Changing a minibinder against an Arcicella immunity protein

The target is immunity protein 53 of a polymorphic toxin system, from Arcicella.

Target sequence: MKLYNMKESKKIQVTVIGYLGNEPSEWIKCTFKDYYGNSWDITIKDCDISGSWERQEVQFPVIGYLHGHVINQIKENRETIFEFDADISGSRKLNGEIISETVFMISEKNILS

Starting binder sequence: NSELSEEDERIIQLAILNTMKGQLRKLQAQHKKGEVDEEFIEKVLKHLEDAKPHFEGHPELQENYQIVEGAIEEVLNQ

Folding the sequences together gives this model.
């Protein structure tokens, strides 16, 4: 098992799709897909996600970045897949239930510095 | 924001709680290794302070918040 530098922050690209409520606020909705094609939803304060936009002038969708750390890797289908331990949880619906995780399986090519 | 719906408030509360649980797991793993990540600890403490108002007046989730907050503080005081 390889040990990764837990102090080196990494990020993944997410799509910022709008505000949580009906009016501009600090709470935004984001989405991304993991290696397996699952779509994850993130509700986060705009100050906790990186990107370049202004609250009053933004036209969704825009690109943002979710920060975290790589904590492990595996090989699957001749690809390197990282366990990305995100700073903020994501959620999705699975079999009628809402599940939440902070660790996501992300292709090596989609992990950014 | 007083204009958020009850559903939206619950979404925020659950996002915060699940993030706190992840932070606790990271702190526990670091503690077992004898590691200290001061930048991460500062982020956790800021997140705890920012989170507290979202649970006041919501007894169902407030208990869960207090349990996780207490566990985080216990790890940090070791």

Nothing here is measured in a lab: every structure and every outcome is a computed prediction.

Introduced into the starting binder, T19V is a predicted setback for binding. T19, in the binder's first helix, rests against target I88 and hydrogen bonds to the backbone of target S89. Valine is about the same size but has a methyl in place of the hydroxyl, which suggests that the hydrogen bond matters. The mutant cannot be placed on the target with confidence, so its own contacts are unknown. The starting design remains the current lead.

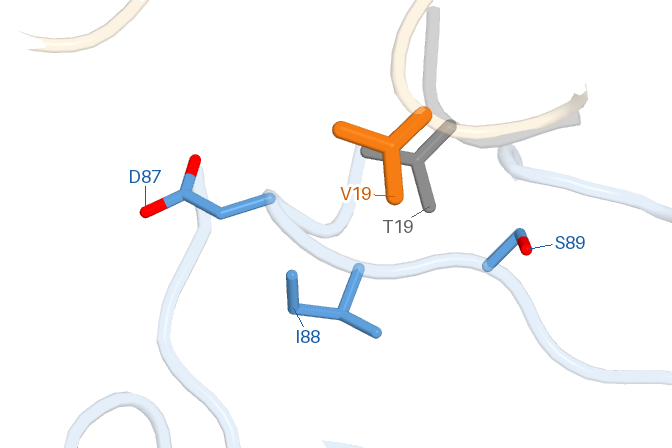
T19V beside target D87, I88 and S89, with the old side chain in gray, the new one in orange and the target's residues in blue. In every panel, a dashed line is a polar contact in that particular model; the text follows the consensus of the predictions, so the two can differ.

With D8H, R25W and D50K in place, the binder is predicted to underperform the current lead. In the first helix, D8 lies against target L20 and R25 grazes target T102, while D50 in the second helix just reaches target K45. A lysine at position 50 might repel K45, but with three changes and no reliable pose, the cause stays open.

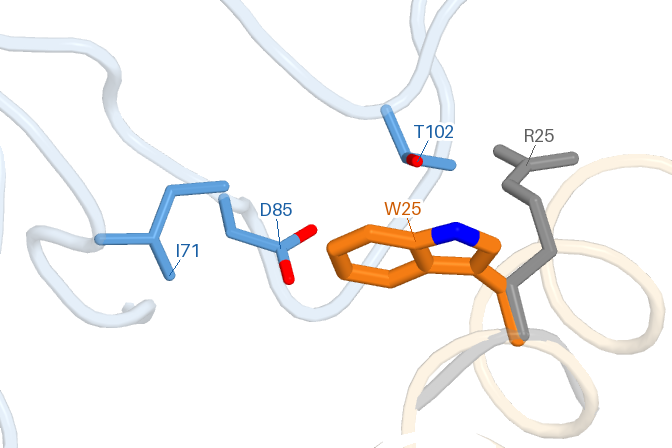
R25W, laid onto the earlier design's pose, near target I71, D85 and T102.

Between a mutant carrying D8F, I12R and K43H and the current lead, the predicted advantage goes to the lead. Binder D8 and I12 both touch target L20, I12 also meets target W27, and K43 in the second helix forms a salt bridge with target D87. No dependable complex emerges for the mutant. Putting a charge on a greasy patch could hurt, as could giving up the salt bridge.

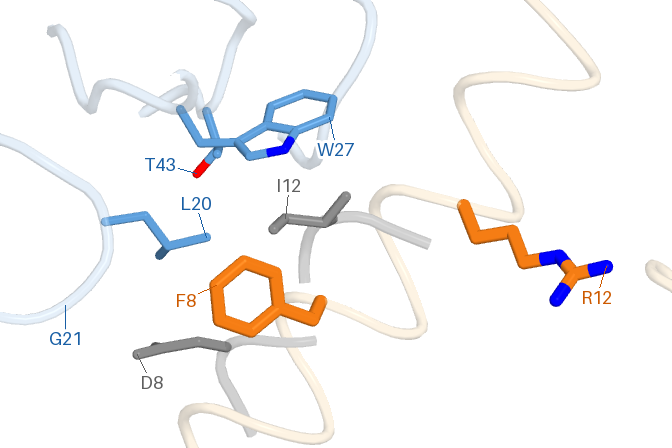
D8F and I12R with target L20, G21, W27 and T43.

The combination of E3K, I11F and N18H seems to hurt predicted binding. Binder E3, in the opening loop, sits near the like charge of target E23, so a lysine looks reasonable there. But in the first helix, I11 fits against target L20 and T43, and N18 hydrogen bonds to target S100. Rings may fit these spots less well, though the mutant's placement is too uncertain to tell.

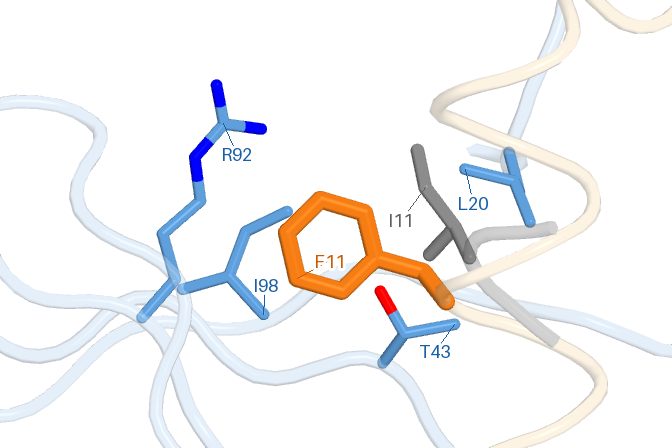
I11F among target L20, T43, R92 and I98.

On its own, K26N is a neutral change for predicted binding. K26, in the binder's first helix, lies against target D85, forms a salt bridge with it and hydrogen bonds to the backbone of target A86. The shorter asparagine keeps only a hydrogen bond to D85. An uncharged polar contact is apparently enough here, but it brings no gain and is not carried forward.

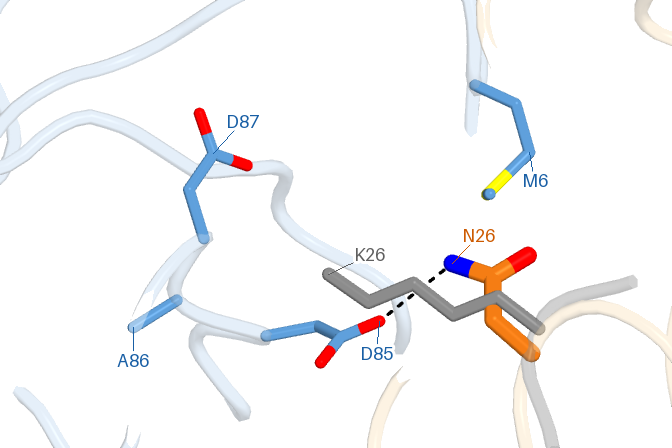
K26N near target M6, D85, A86 and D87.

With L4R, I11V and K26E, the binder is expected to fall short of the current lead. Binder L4, in the opening loop, only brushes target G21. Valine trims the side chain that meets target L20 and T43, and glutamate puts a negative charge where lysine paired with target D85. Repulsion is plausible, but the mutant has no trustworthy pose and the changes are not tested separately.

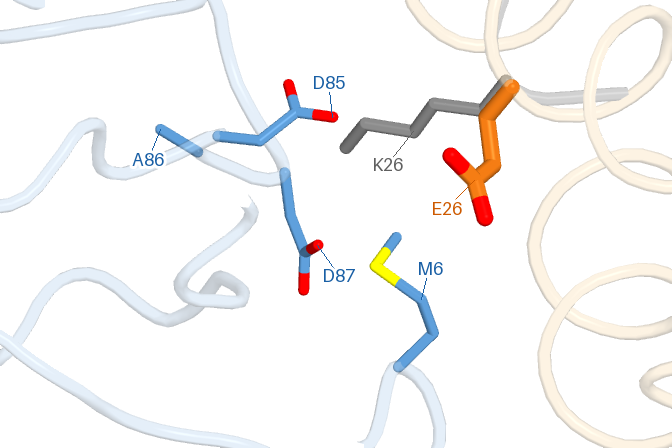
K26E, overlaid on the earlier design's pose, with target D85, A86 and D87.

T19L against the current lead comes out in the lead's favor for predicted binding, and the mutant finds no clear position on the target. Leucine offers more hydrophobic surface for target I88 but cannot hydrogen bond to the backbone of target S89. Since valine and leucine differ in size and both lose, the missing hydroxyl is the simplest explanation.

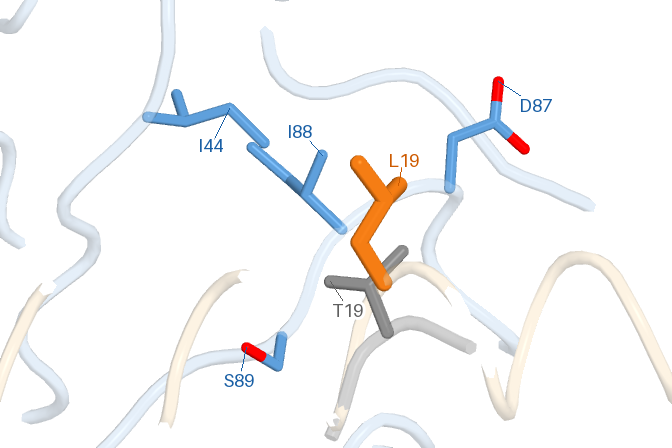
T19L with target I44, D87, I88 and S89.

Together, I16W, K43F and D50L seem to weaken modelled binding. Binder I16, in the first helix, makes only slight contact with target W27, and tryptophan adds considerable bulk there. The other two changes remove charges that complement target D87 and K45. Hydrophobic side chains may be poor partners for that charged surface, though there is no firm pose to check.

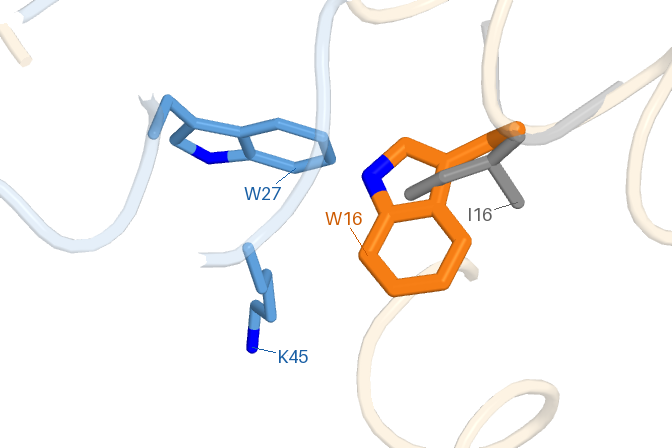
I16W beside target W27 and K45.

Introduced as a set, I11V, K26Y and D50N are a setback for computed binding. They shorten the side chain against target L20 and T43, remove the positive partner of target D85 and neutralize the acid near target K45. The mutant's docking is uncertain, and since K26N is tolerated, losing that one charge is unlikely to be the whole story.

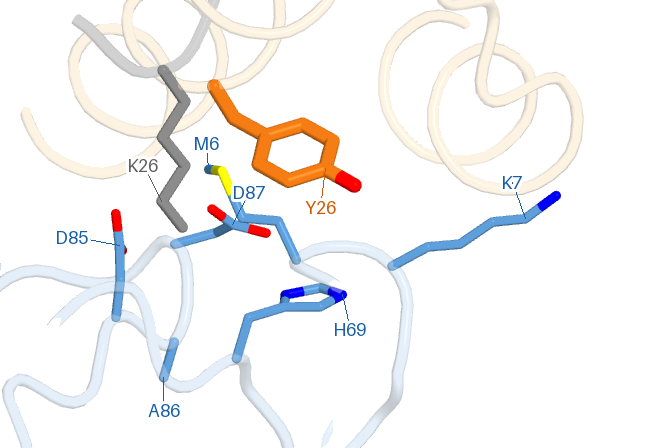
K26Y with target M6, K7, H69, D85, A86 and D87.

Carrying T19V, K26Y and D37Y, the binder is predicted to trail the current lead, again without a convincing pose. Binder D37 sits in a loop with no lasting target contact, and K26Y gives up the salt bridge to target D85. T19V already hurts alone, so this result says little about either tyrosine.

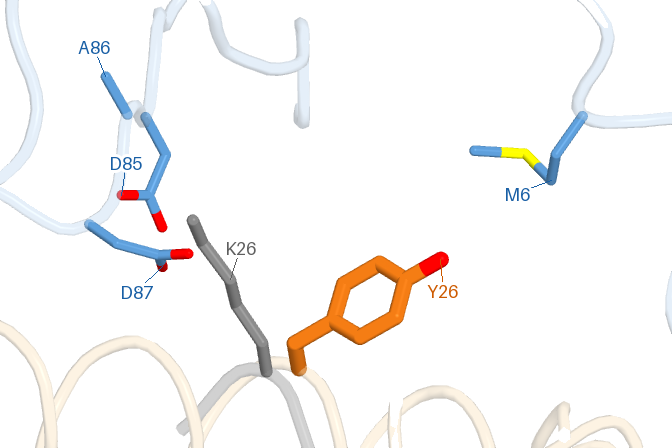
K26Y beside target M6, D85, A86 and D87.

R25H versus the current lead is a predicted win for the lead. Binder R25 only skims target T102, and the histidine mutant cannot be placed reliably. Histidine is shorter and mostly uncharged, but so faint a contact does not explain the loss.

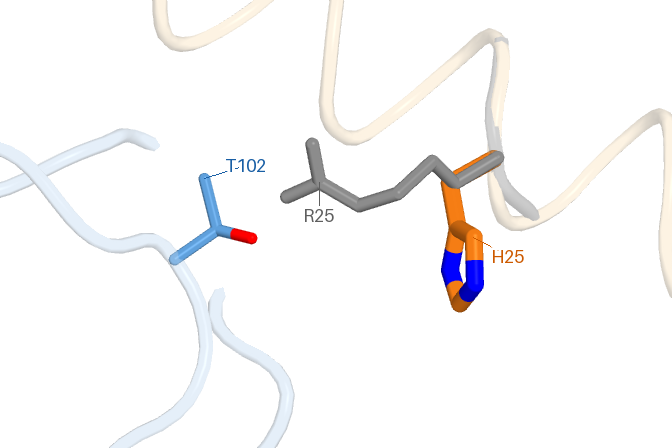
R25H, laid onto the earlier design's pose, near target T102.

I12W seems to hurt binding in the prediction. Binder I12 nestles against target L20 and W27, while the mutant has no well-defined pose. Tryptophan is also hydrophobic, so the likely trouble is the size and shape of its rigid double ring.

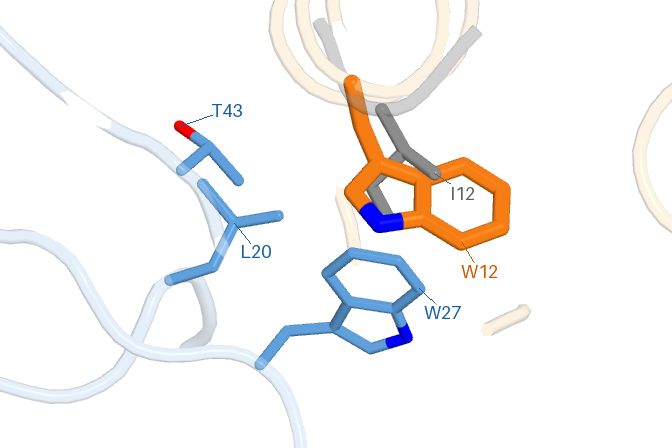
I12W, superposed on the earlier design's pose, with target L20, W27 and T43.

Made at the same position, I12E is a step back for predicted binding. Its contacts cannot be read with confidence, but a carboxylate against target L20 and W27 would have to shed water with little in return. Taken with I12W, this suggests that the patch prefers a nonpolar side chain of moderate size.

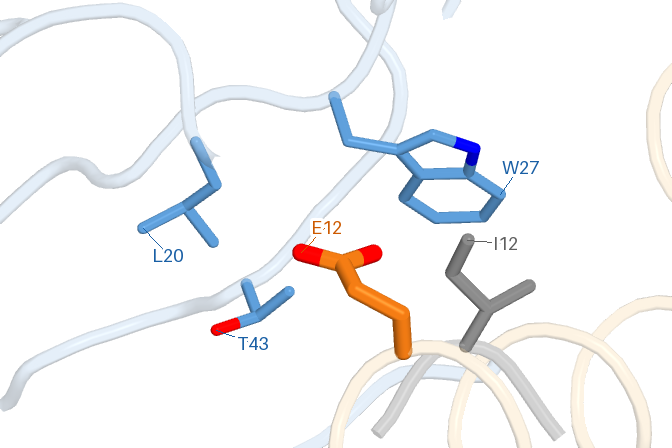
I12E with target L20, W27 and T43.

With L4F, I12P and D50Y in place, the binder is expected to do worse than the current lead. Binder L4 and D50 make only glancing contacts, with target G21 and K45 respectively. Proline replaces the isoleucine on target L20 and W27 and tends to break helices, making it the natural suspect, though the mutant yields no credible complex to confirm this.

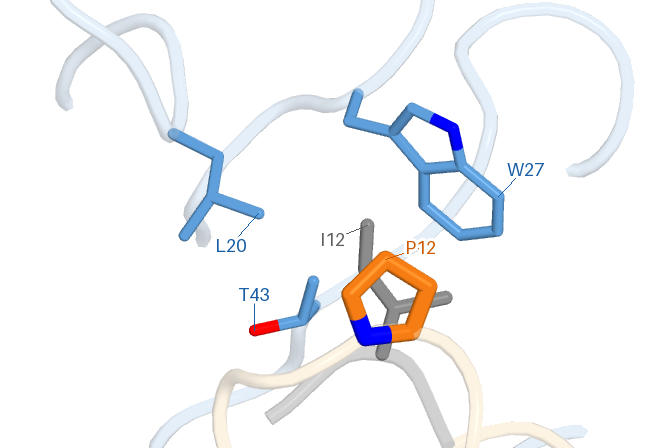
I12P, laid onto the earlier design's pose, near target L20, W27 and T43.

Setting L4Y, A15S and N18G against the current lead gives a large predicted advantage to the mutant. Where leucine only brushed target G21, binder Y4 lies against target L20, G21 and W27 and hydrogen bonds to target S25. Position 15 trades a backbone hydrogen bond with target S89 for a bond from serine to the backbone of target T43. G18 gives up asparagine's hydrogen bond to target S100 and only grazes target S89 and T102. Elsewhere, binder R25 gains a salt bridge with target D85.

The tyrosine may help by covering more of the hydrophobic patch, and glycine may let the helix settle differently, but no single change can take the credit. All three are carried forward in the new lead.

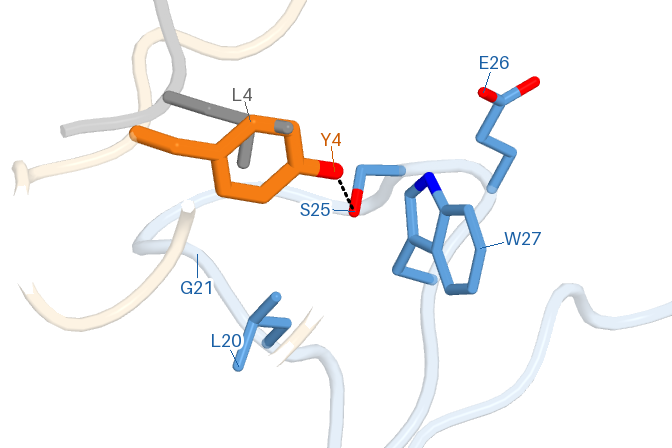
L4Y with target L20, G21, S25, E26 and W27.

S2A seems not to matter for predicted binding. Neither serine nor alanine at this spot in the binder's opening loop holds a steady contact with the target, which fits the tie. The current lead keeps S2.

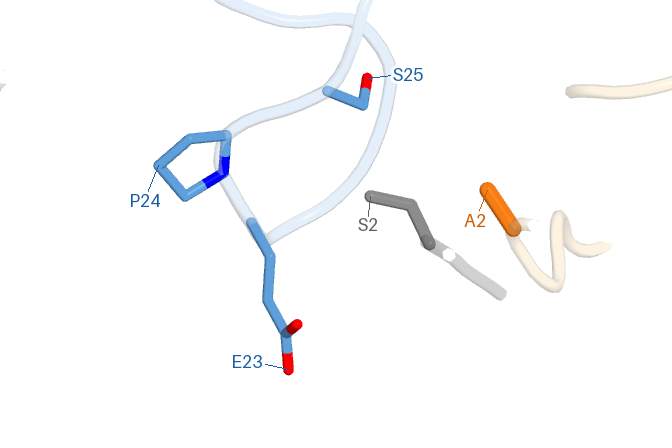
S2A near target E23, P24 and S25.

Introduced into the current lead, I12A, K26R and A29I are a large predicted setback. In the lead, binder I12 sits on target L20 and W27, while binder K26 touches the target's own Y4, hydrogen bonds to the backbone of target A86 and pairs with target D87. A29, in the first helix, has no regular partner. The mutant has no reliable pose. Shrinking I12 probably strips away useful packing, though the other changes may contribute.

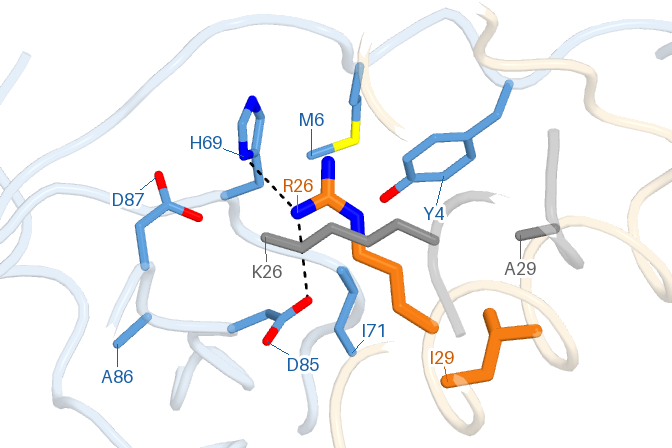
K26R and A29I with target Y4, M6, H69, I71, D85, A86 and D87.

With Y4W in place, the binder is predicted to underperform the current lead. Tryptophan still lies on target L20 and W27, but it loses the contact with target G21 and touches target S25 without hydrogen bonding to it. Tyrosine's smaller ring or its hydroxyl may suit this edge of the patch better, and Y4 stays.

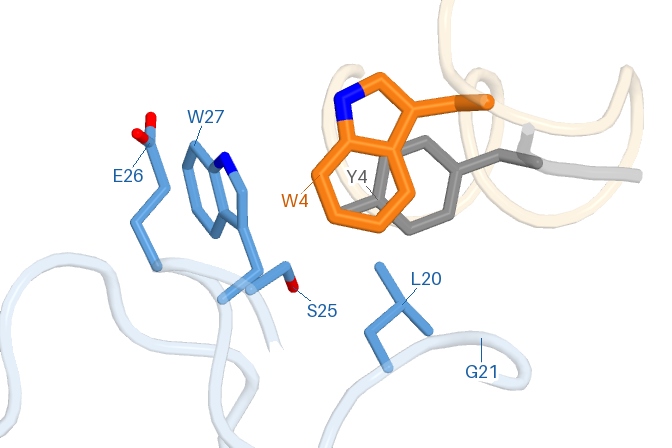
Y4W with target L20, G21, S25, E26 and W27.

E38L versus the current lead goes to the mutant for predicted binding. Position 38, in the binder's second helix, has no steady target contact before or after, although binder D50 now settles against target K45. An indirect effect on that helix is possible, but the contacts at position 38 do not explain the gain. The change is kept.

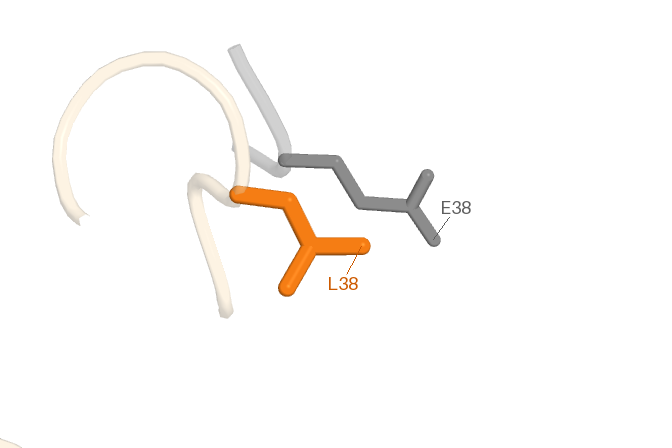
E38L, with the old binder laid onto the new pose and no target residue close enough to draw.

The best design overall carries L4Y, A15S, N18G and E38L. It has a confidently modelled interface and is predicted to bind far better than the starting binder.

Final binder sequence: NSEYSEEDERIIQLSILGTMKGQLRKLQAQHKKGEVDLEFIEKVLKHLEDAKPHFEGHPELQENYQIVEGAIEEVLNQ

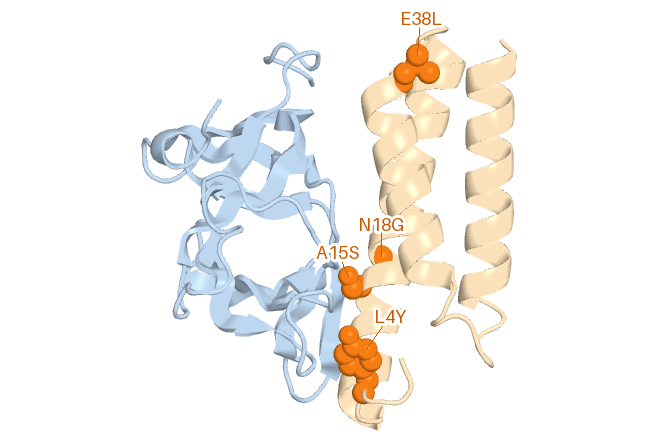
The whole final complex, with the target in pale blue, the binder in pale orange and the side chains that differ from the start as orange spheres.

The predictions favor a binder that covers target L20 and W27 with a tyrosine at position 4 and a medium-sized hydrophobic side chain at position 12, supported by binder D8, I16 and H54. Along the first helix, I11 rests on target T43 and L14 on target S100. Small hydroxyl side chains at positions 15 and 19 reach the target backbone at T43 and S89, with the evidence strongest for T19. Y4, S15 and G18 are favored as a set, and L38 helps from outside the interface.

The charged contacts are complementary: binder R25 pairs with target D85, K26 with target D85 and D87, and D50 lies against target K45. Position 25 prefers arginine to histidine, while position 26 tolerates asparagine in the starting design. The predictions argue against tryptophan at position 4 or 12, an acid at position 12 and a purely hydrophobic side chain at position 19. Arginine, proline and alanine at position 12 also look risky, though each appears only alongside other changes.